Side-chain substitutions in a minibinder for an HTH araC/xylS-type protein

The target was an HTH araC/xylS-type domain-containing protein from Puia dinghuensis.

Target sequence: MLCCFIETNKPFLRQRYRIDELSRDVGIPSYQLSAFINTVLGCNFNDYINKMRVIHCEELMRQQDIDQFNIYGLAFECGFHNRNSFTVAFKKFTGYTPSFYLKLVRSSLCMEQAALTTLS

Starting minibinder sequence: GRLTPRQSRRLLAALASPAFHHVTRPGMPPEERDEAIRRVLRAVLIFADREALREFLRARGEERFLDILDE

All structures and effects on binding described here were inferred by computation, and none was measured.

The first variant, S17E/R25Y, left predicted binding essentially unchanged. In the starting design, S17 on the binder's first helix lay against target C4 and E7 and hydrogen-bonded to E7, while binder R25, in a loop, had no consistent partner. Glutamate at position 17 could bring two negative charges together, but the variant could not be placed reliably on the target, so its contacts were unknown. Neither substitution was kept.

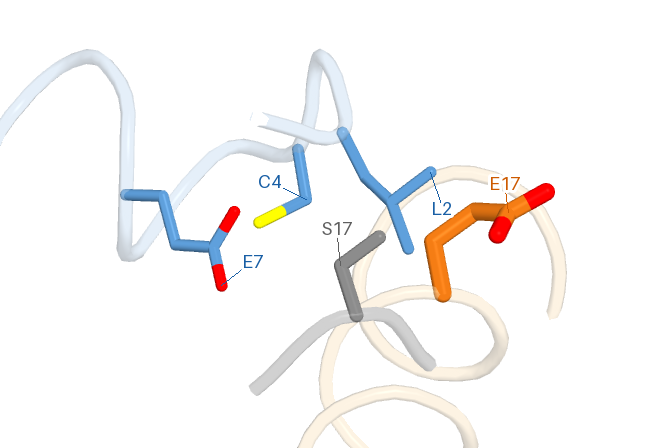
S17E near target L2, C4 and E7, with the old side chain in gray, the new one in orange and target residues in blue. These views use one predicted model apiece and draw its polar contacts as dashes; the description keeps to bonds found in a majority of the models.

With H21E, also in the first helix, the binder performed about as well in silico as the starting design. The histidine had made no steady contact. The glutamate sat near the like charge of target E7, and elsewhere binder V40 came into contact with target V40. The new nonpolar contact may have offset some repulsion, or both effects may have been small. H21 was retained.

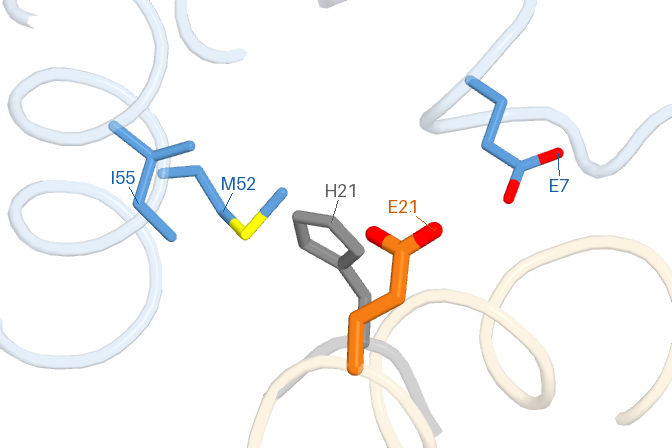
H21E shown with target E7, M52 and I55.

Predicted binding was reduced by R10I/A19G. Both first-helix positions had only grazed the target, R10 at target V26, G27 and I28, and A19 at target V40, L41 and Y48. No dependable model of the new complex emerged. Glycine tends to destabilize a helix, and isoleucine lacks arginine's reach and side-chain hydrogen bonding, so either substitution could have been responsible. Both were discarded.

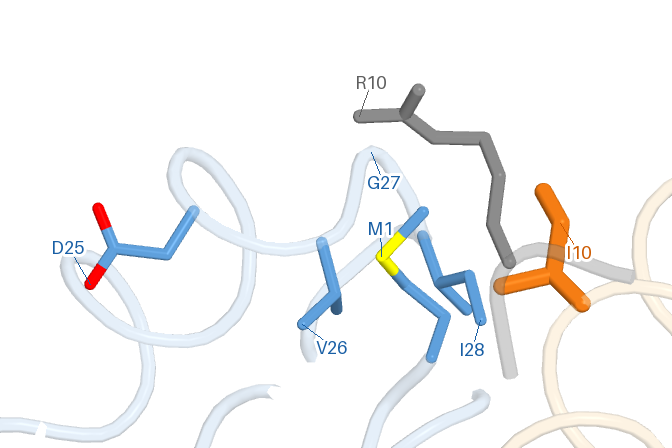
R10I beside target D25, V26, G27 and I28.

The neighboring substitutions A13G/A14V made no appreciable difference to predicted binding. In the binder's first helix, A13 had brushed target C3, C4 and F5, and A14 had rested on target V26. Valine offers more nonpolar surface than alanine and glycine offers less, but the variant's position was too uncertain to show how either fitted. The alanines stayed.

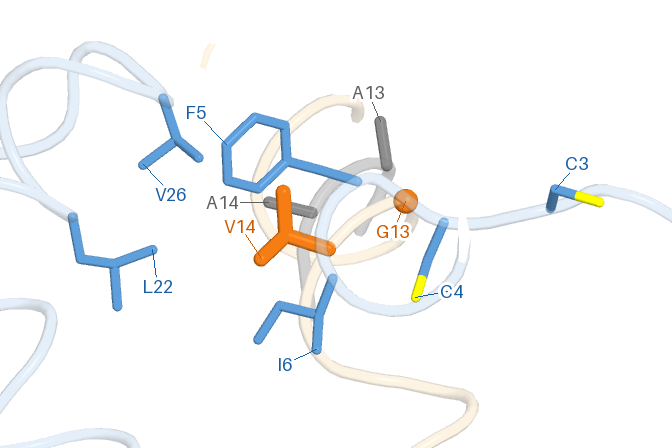
A13G/A14V among target C3, C4, F5, I6, L22 and V26.

G1D, at the binder's amino terminus, was level with the starting design in silico. The glycine had only skimmed target Q32, and the aspartate's contacts could not be assigned with confidence. Chain ends are often mobile and exposed to water, which may explain why an added charge mattered little. The substitution was not carried forward.

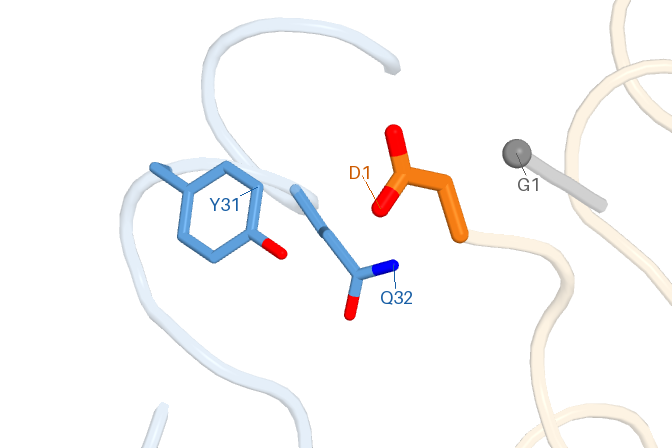
G1D near target Y31 and Q32.

For A13L/H22F, predicted binding was unchanged. Unlike the peripheral A13, binder H22 had been well engaged from its place in the first helix. It lay against target L41, Y48 and K51, hydrogen-bonded to the backbone of L41, and used its own backbone to bond to K51. Phenylalanine keeps a flat ring but gives up side-chain hydrogen bonding. Without a trustworthy pose, it was unclear what the variant gained in return, and the starting design remained the best design so far.

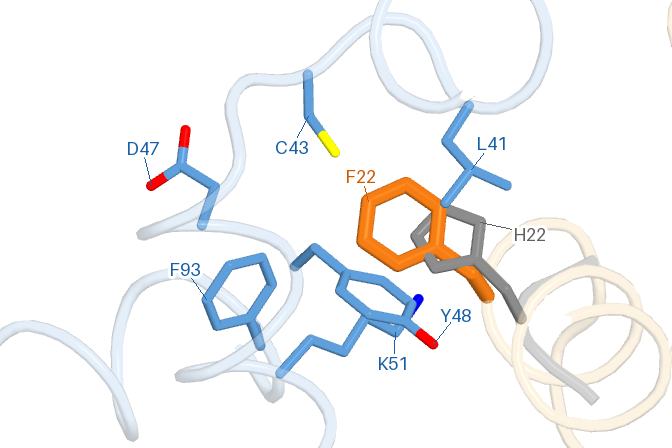
H22F with target L41, C43, D47, Y48, K51 and F93.

The variant A43Y, altered in the second helix, underperformed the starting design in silico. The alanine's methyl group had sat against target V40. A broad, rigid ring may have been hard to accommodate there, although the prediction gave no settled arrangement in which to check this. Tyrosine was not adopted.

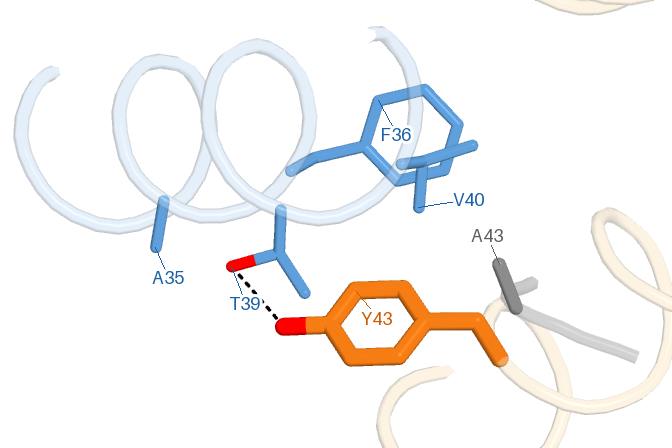
A43Y shown with target A35, F36, T39 and V40.

L15M, in the first helix, improved predicted binding. The leucine had contacted target I6 and F36, and methionine kept both while also reaching target Y48. Binder H22 meanwhile lost its contact with Y48 and gained a hydrogen bond to target K51. Methionine is nonpolar like leucine but longer and unbranched, which probably helped it follow the shape of this hydrophobic surface. This variant became the best design so far.

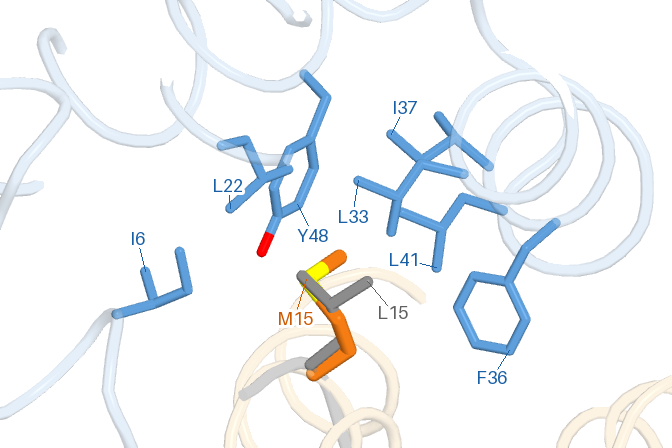
L15M among target I6, L22, L33, F36, I37, L41 and Y48.

Adding A43R gave a variant that outperformed the L15M design in silico. Arginine preserved the contact with target V40 and added a hydrogen bond to that residue's backbone, although binder R10 lost a hydrogen bond to the backbone of target V26. Arginine's slender, flexible stem can lie along a nonpolar side chain while its tip reaches a backbone carbonyl, which may be why it suited a position where tyrosine had not. L15M/A43R was carried forward.

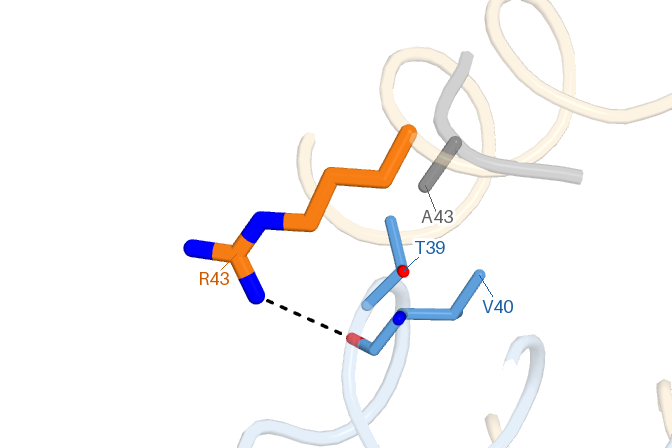
A43R beside target T39 and V40.

When L11I was introduced into the first helix, predicted binding improved. Leucine and isoleucine both lay against target I28 and F36, so the contacts alone did not explain the gain. The two side chains are the same size, but isoleucine branches nearer the backbone and may have fitted that surface more closely. The best design so far now carried L11I/L15M/A43R.

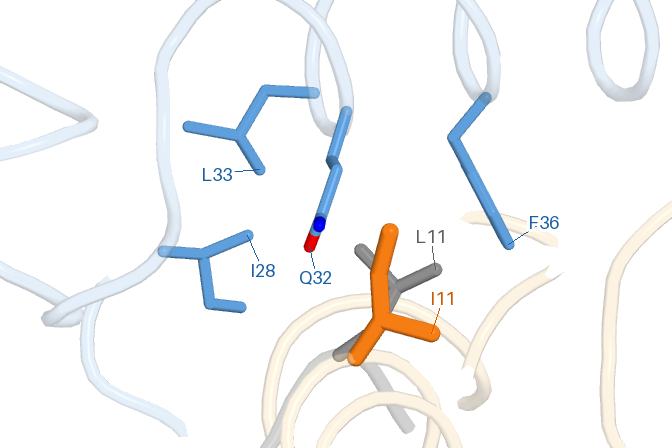
L11I with target I28, Q32, L33 and F36.

L3R, in the binder's amino-terminal loop, sharply reduced predicted binding. The leucine had leaned on target Q32, whereas arginine found no lasting partner. The binder also shifted on the target, losing the hydrogen bonds from binder R10 to the backbone of target G27 and from binder H21 to target E7. Although it lay outside the helices, the leucine seems to have helped hold the binder in position, and it was retained.

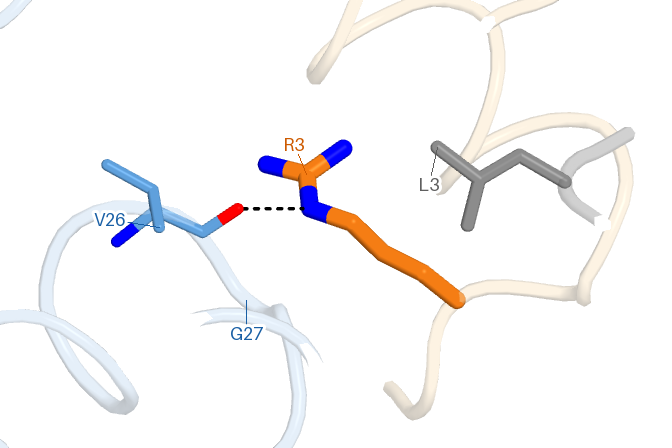
L3R near target V26 and G27, with the old binder superimposed on the new pose.

The A13W variant underperformed the best design so far in silico. Alanine at this first-helix position had made only glancing contact with target C4, and tryptophan settled against target F5. That added aromatic contact did not account for the decline. Since glycine and leucine had each been tolerated here as part of a pair, the much larger ring may have carried a cost in fit. Alanine was kept.

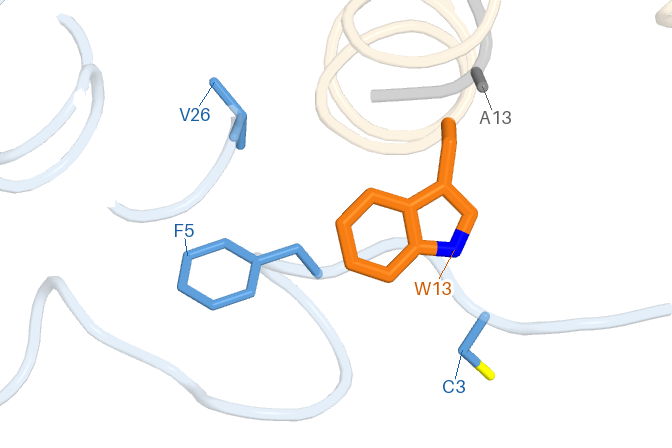
A13W shown with target C3, F5 and V26.

With H22F/P26W, predicted binding was greatly improved. Binder F22 kept the histidine's contacts with target L41 and K51, along with the hydrogen bond from its own backbone to K51, and extended to target C43, Y48 and M52. In the following loop, where proline had made no steady contact, W26 lay against target R62. Elsewhere, binder I11, A19 and H21 gained contacts with target Q32, L41 and I55, respectively, and H21 lost its hydrogen bond to target E7.

A phenyl ring suits aromatic and sulfur-containing neighbors, and the face of a tryptophan often pairs favorably with arginine, so both substitutions could have contributed. Neither was tested alone, and H22F had brought no gain alongside A13L in the starting design. The improvement could therefore be assigned only to the pair, and both joined the best design so far.

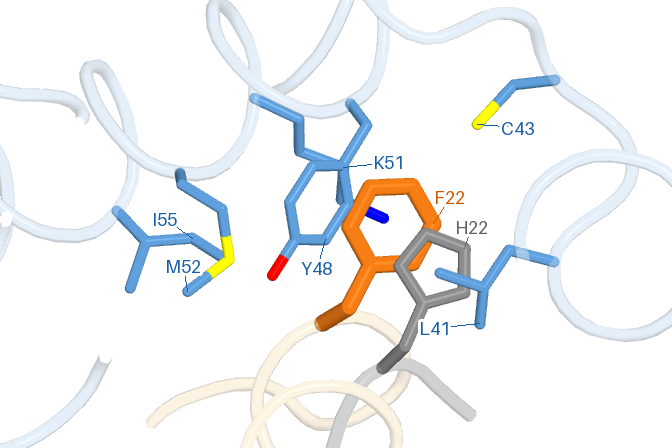
H22F among target L41, C43, Y48, K51, M52 and I55.

On this background, H21F underperformed by a wide margin in silico. Binder H21 now touched target I55 and hydrogen-bonded to target E59, and phenylalanine kept only the I55 contact. Contacts from binder I11, A19 and V40 to target Q32, F36 and V40, respectively, also disappeared, although binder M15 and P18 reached target Y48 and binder R60 bonded to the backbone of target L2. Losing a polar partner for E59 was a plausible cause. The neutral result for H21E had come in a design where the histidine had no such bond to lose. H21 stayed.

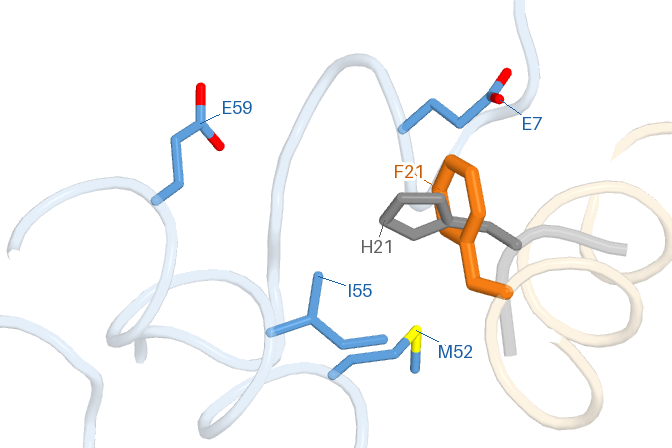
H21F beside target E7, M52, I55 and E59.

A large reduction in predicted binding followed M15F. In the best design so far, the methionine nestled among target I6, L33, F36 and I37. Phenylalanine touched all of these as well as target L22 and Y48. Binder A13 gained a backbone-to-backbone hydrogen bond with target F5, and binder S17 gained packing against target E7, but binder I11 parted from target Q32 and binder A19 from target F36 and L41. The rigid ring may have made room for itself at its neighbors' expense, where methionine could bend to fit. Methionine was retained.

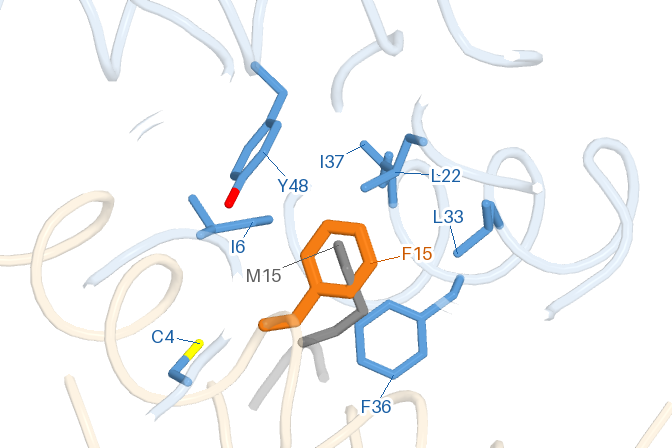
M15F among target I6, L22, L33, F36, I37 and Y48.

R43S, in the second helix, strongly reduced predicted binding. Arginine had both lain against target V40 and hydrogen-bonded to its backbone, and the serine variant yielded no reliable pose. Serine can donate a hydrogen bond, but it was probably too short to fill either role. Together with the alanine and tyrosine results, this suggested that the position favored reach and flexibility as well as a donor group. R43 was kept.

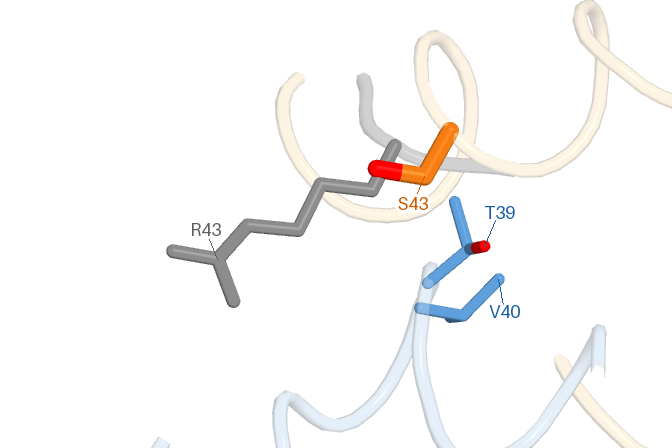
R43S with target T39 and V40.

The second-helix variant F47V underperformed the best design so far in silico. The phenyl ring had covered target A35 and F36, whereas valine met only target T39. Binder I11 also lost target Q32 and binder A19 lost target F36, though binder M15 gained target Y48. The smaller side chain apparently could not span the same nonpolar patch of the target helix, and the substitution was dropped.

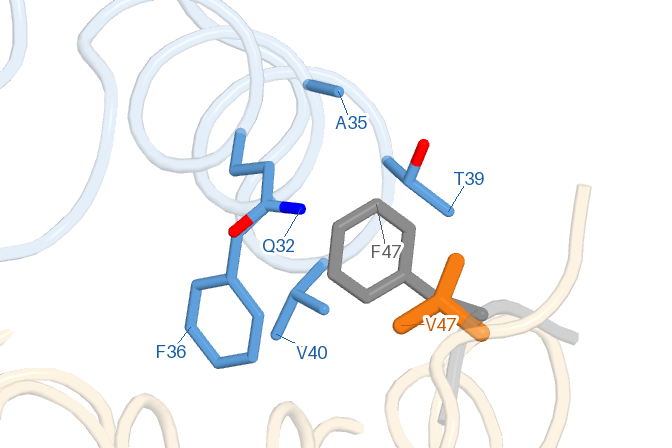
F47V near target Q32, A35, F36, T39 and V40.

Predicted binding was about the same after V44I. Both valine and isoleucine at this second-helix position contacted target F36 and V40, and elsewhere binder H21 gained a contact with target M52. The site seemed to have room for an extra carbon without benefiting from it, so valine stayed.

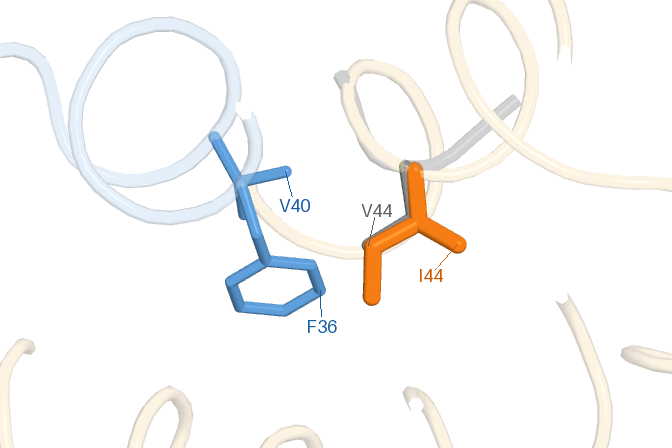
V44I beside target F36 and V40.

The best design overall carried L11I/L15M/H22F/P26W/A43R. It far outperformed the starting design in silico, and its interface was predicted with confidence.

Final minibinder sequence: GRLTPRQSRRILAAMASPAFHFVTRWGMPPEERDEAIRRVLRRVLIFADREALREFLRARGEERFLDILDE

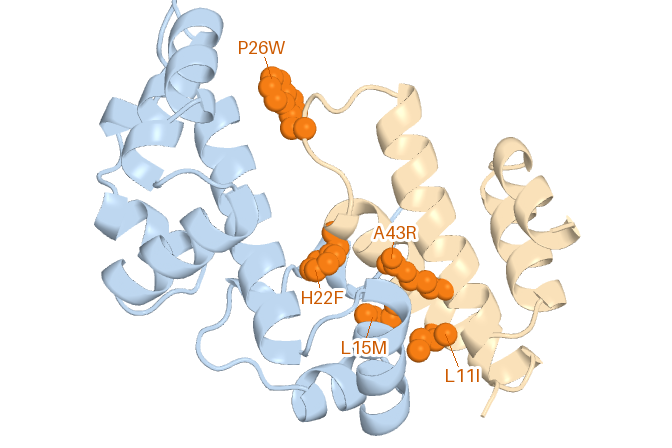
The whole final complex, with the target in pale blue, the binder in pale orange and the side chains that differ from the start as orange spheres.

Against this target, the predictions favored a binder that covered the nonpolar surface around target F36 with well-fitted side chains from both helices. On the first helix, that meant isoleucine at position 11, against target I28, Q32 and F36, and flexible methionine at 15, among target I6, L33, F36 and I37. On the second, it meant valine or isoleucine at 44 and phenylalanine at 47. The largest predicted gain came from an aromatic pair, with binder F22 beside target L41, Y48 and M52 and binder W26 on target R62. The models also preferred leucine at binder position 3, against target Q32, and hydrogen-bonding side chains where a partner was in reach: arginine at 43 for the backbone of target V40, and histidine at 21 for target E59.

The predictions argued against bulky rings at binder positions 13, 15 and 43, phenylalanine at 21, arginine at 3, short side chains at 43 and 47, and the combination R10I/A19G. Touching more of the target was not sufficient to improve predicted binding, which appeared to depend on how well each side chain matched the shape and polarity of its own site.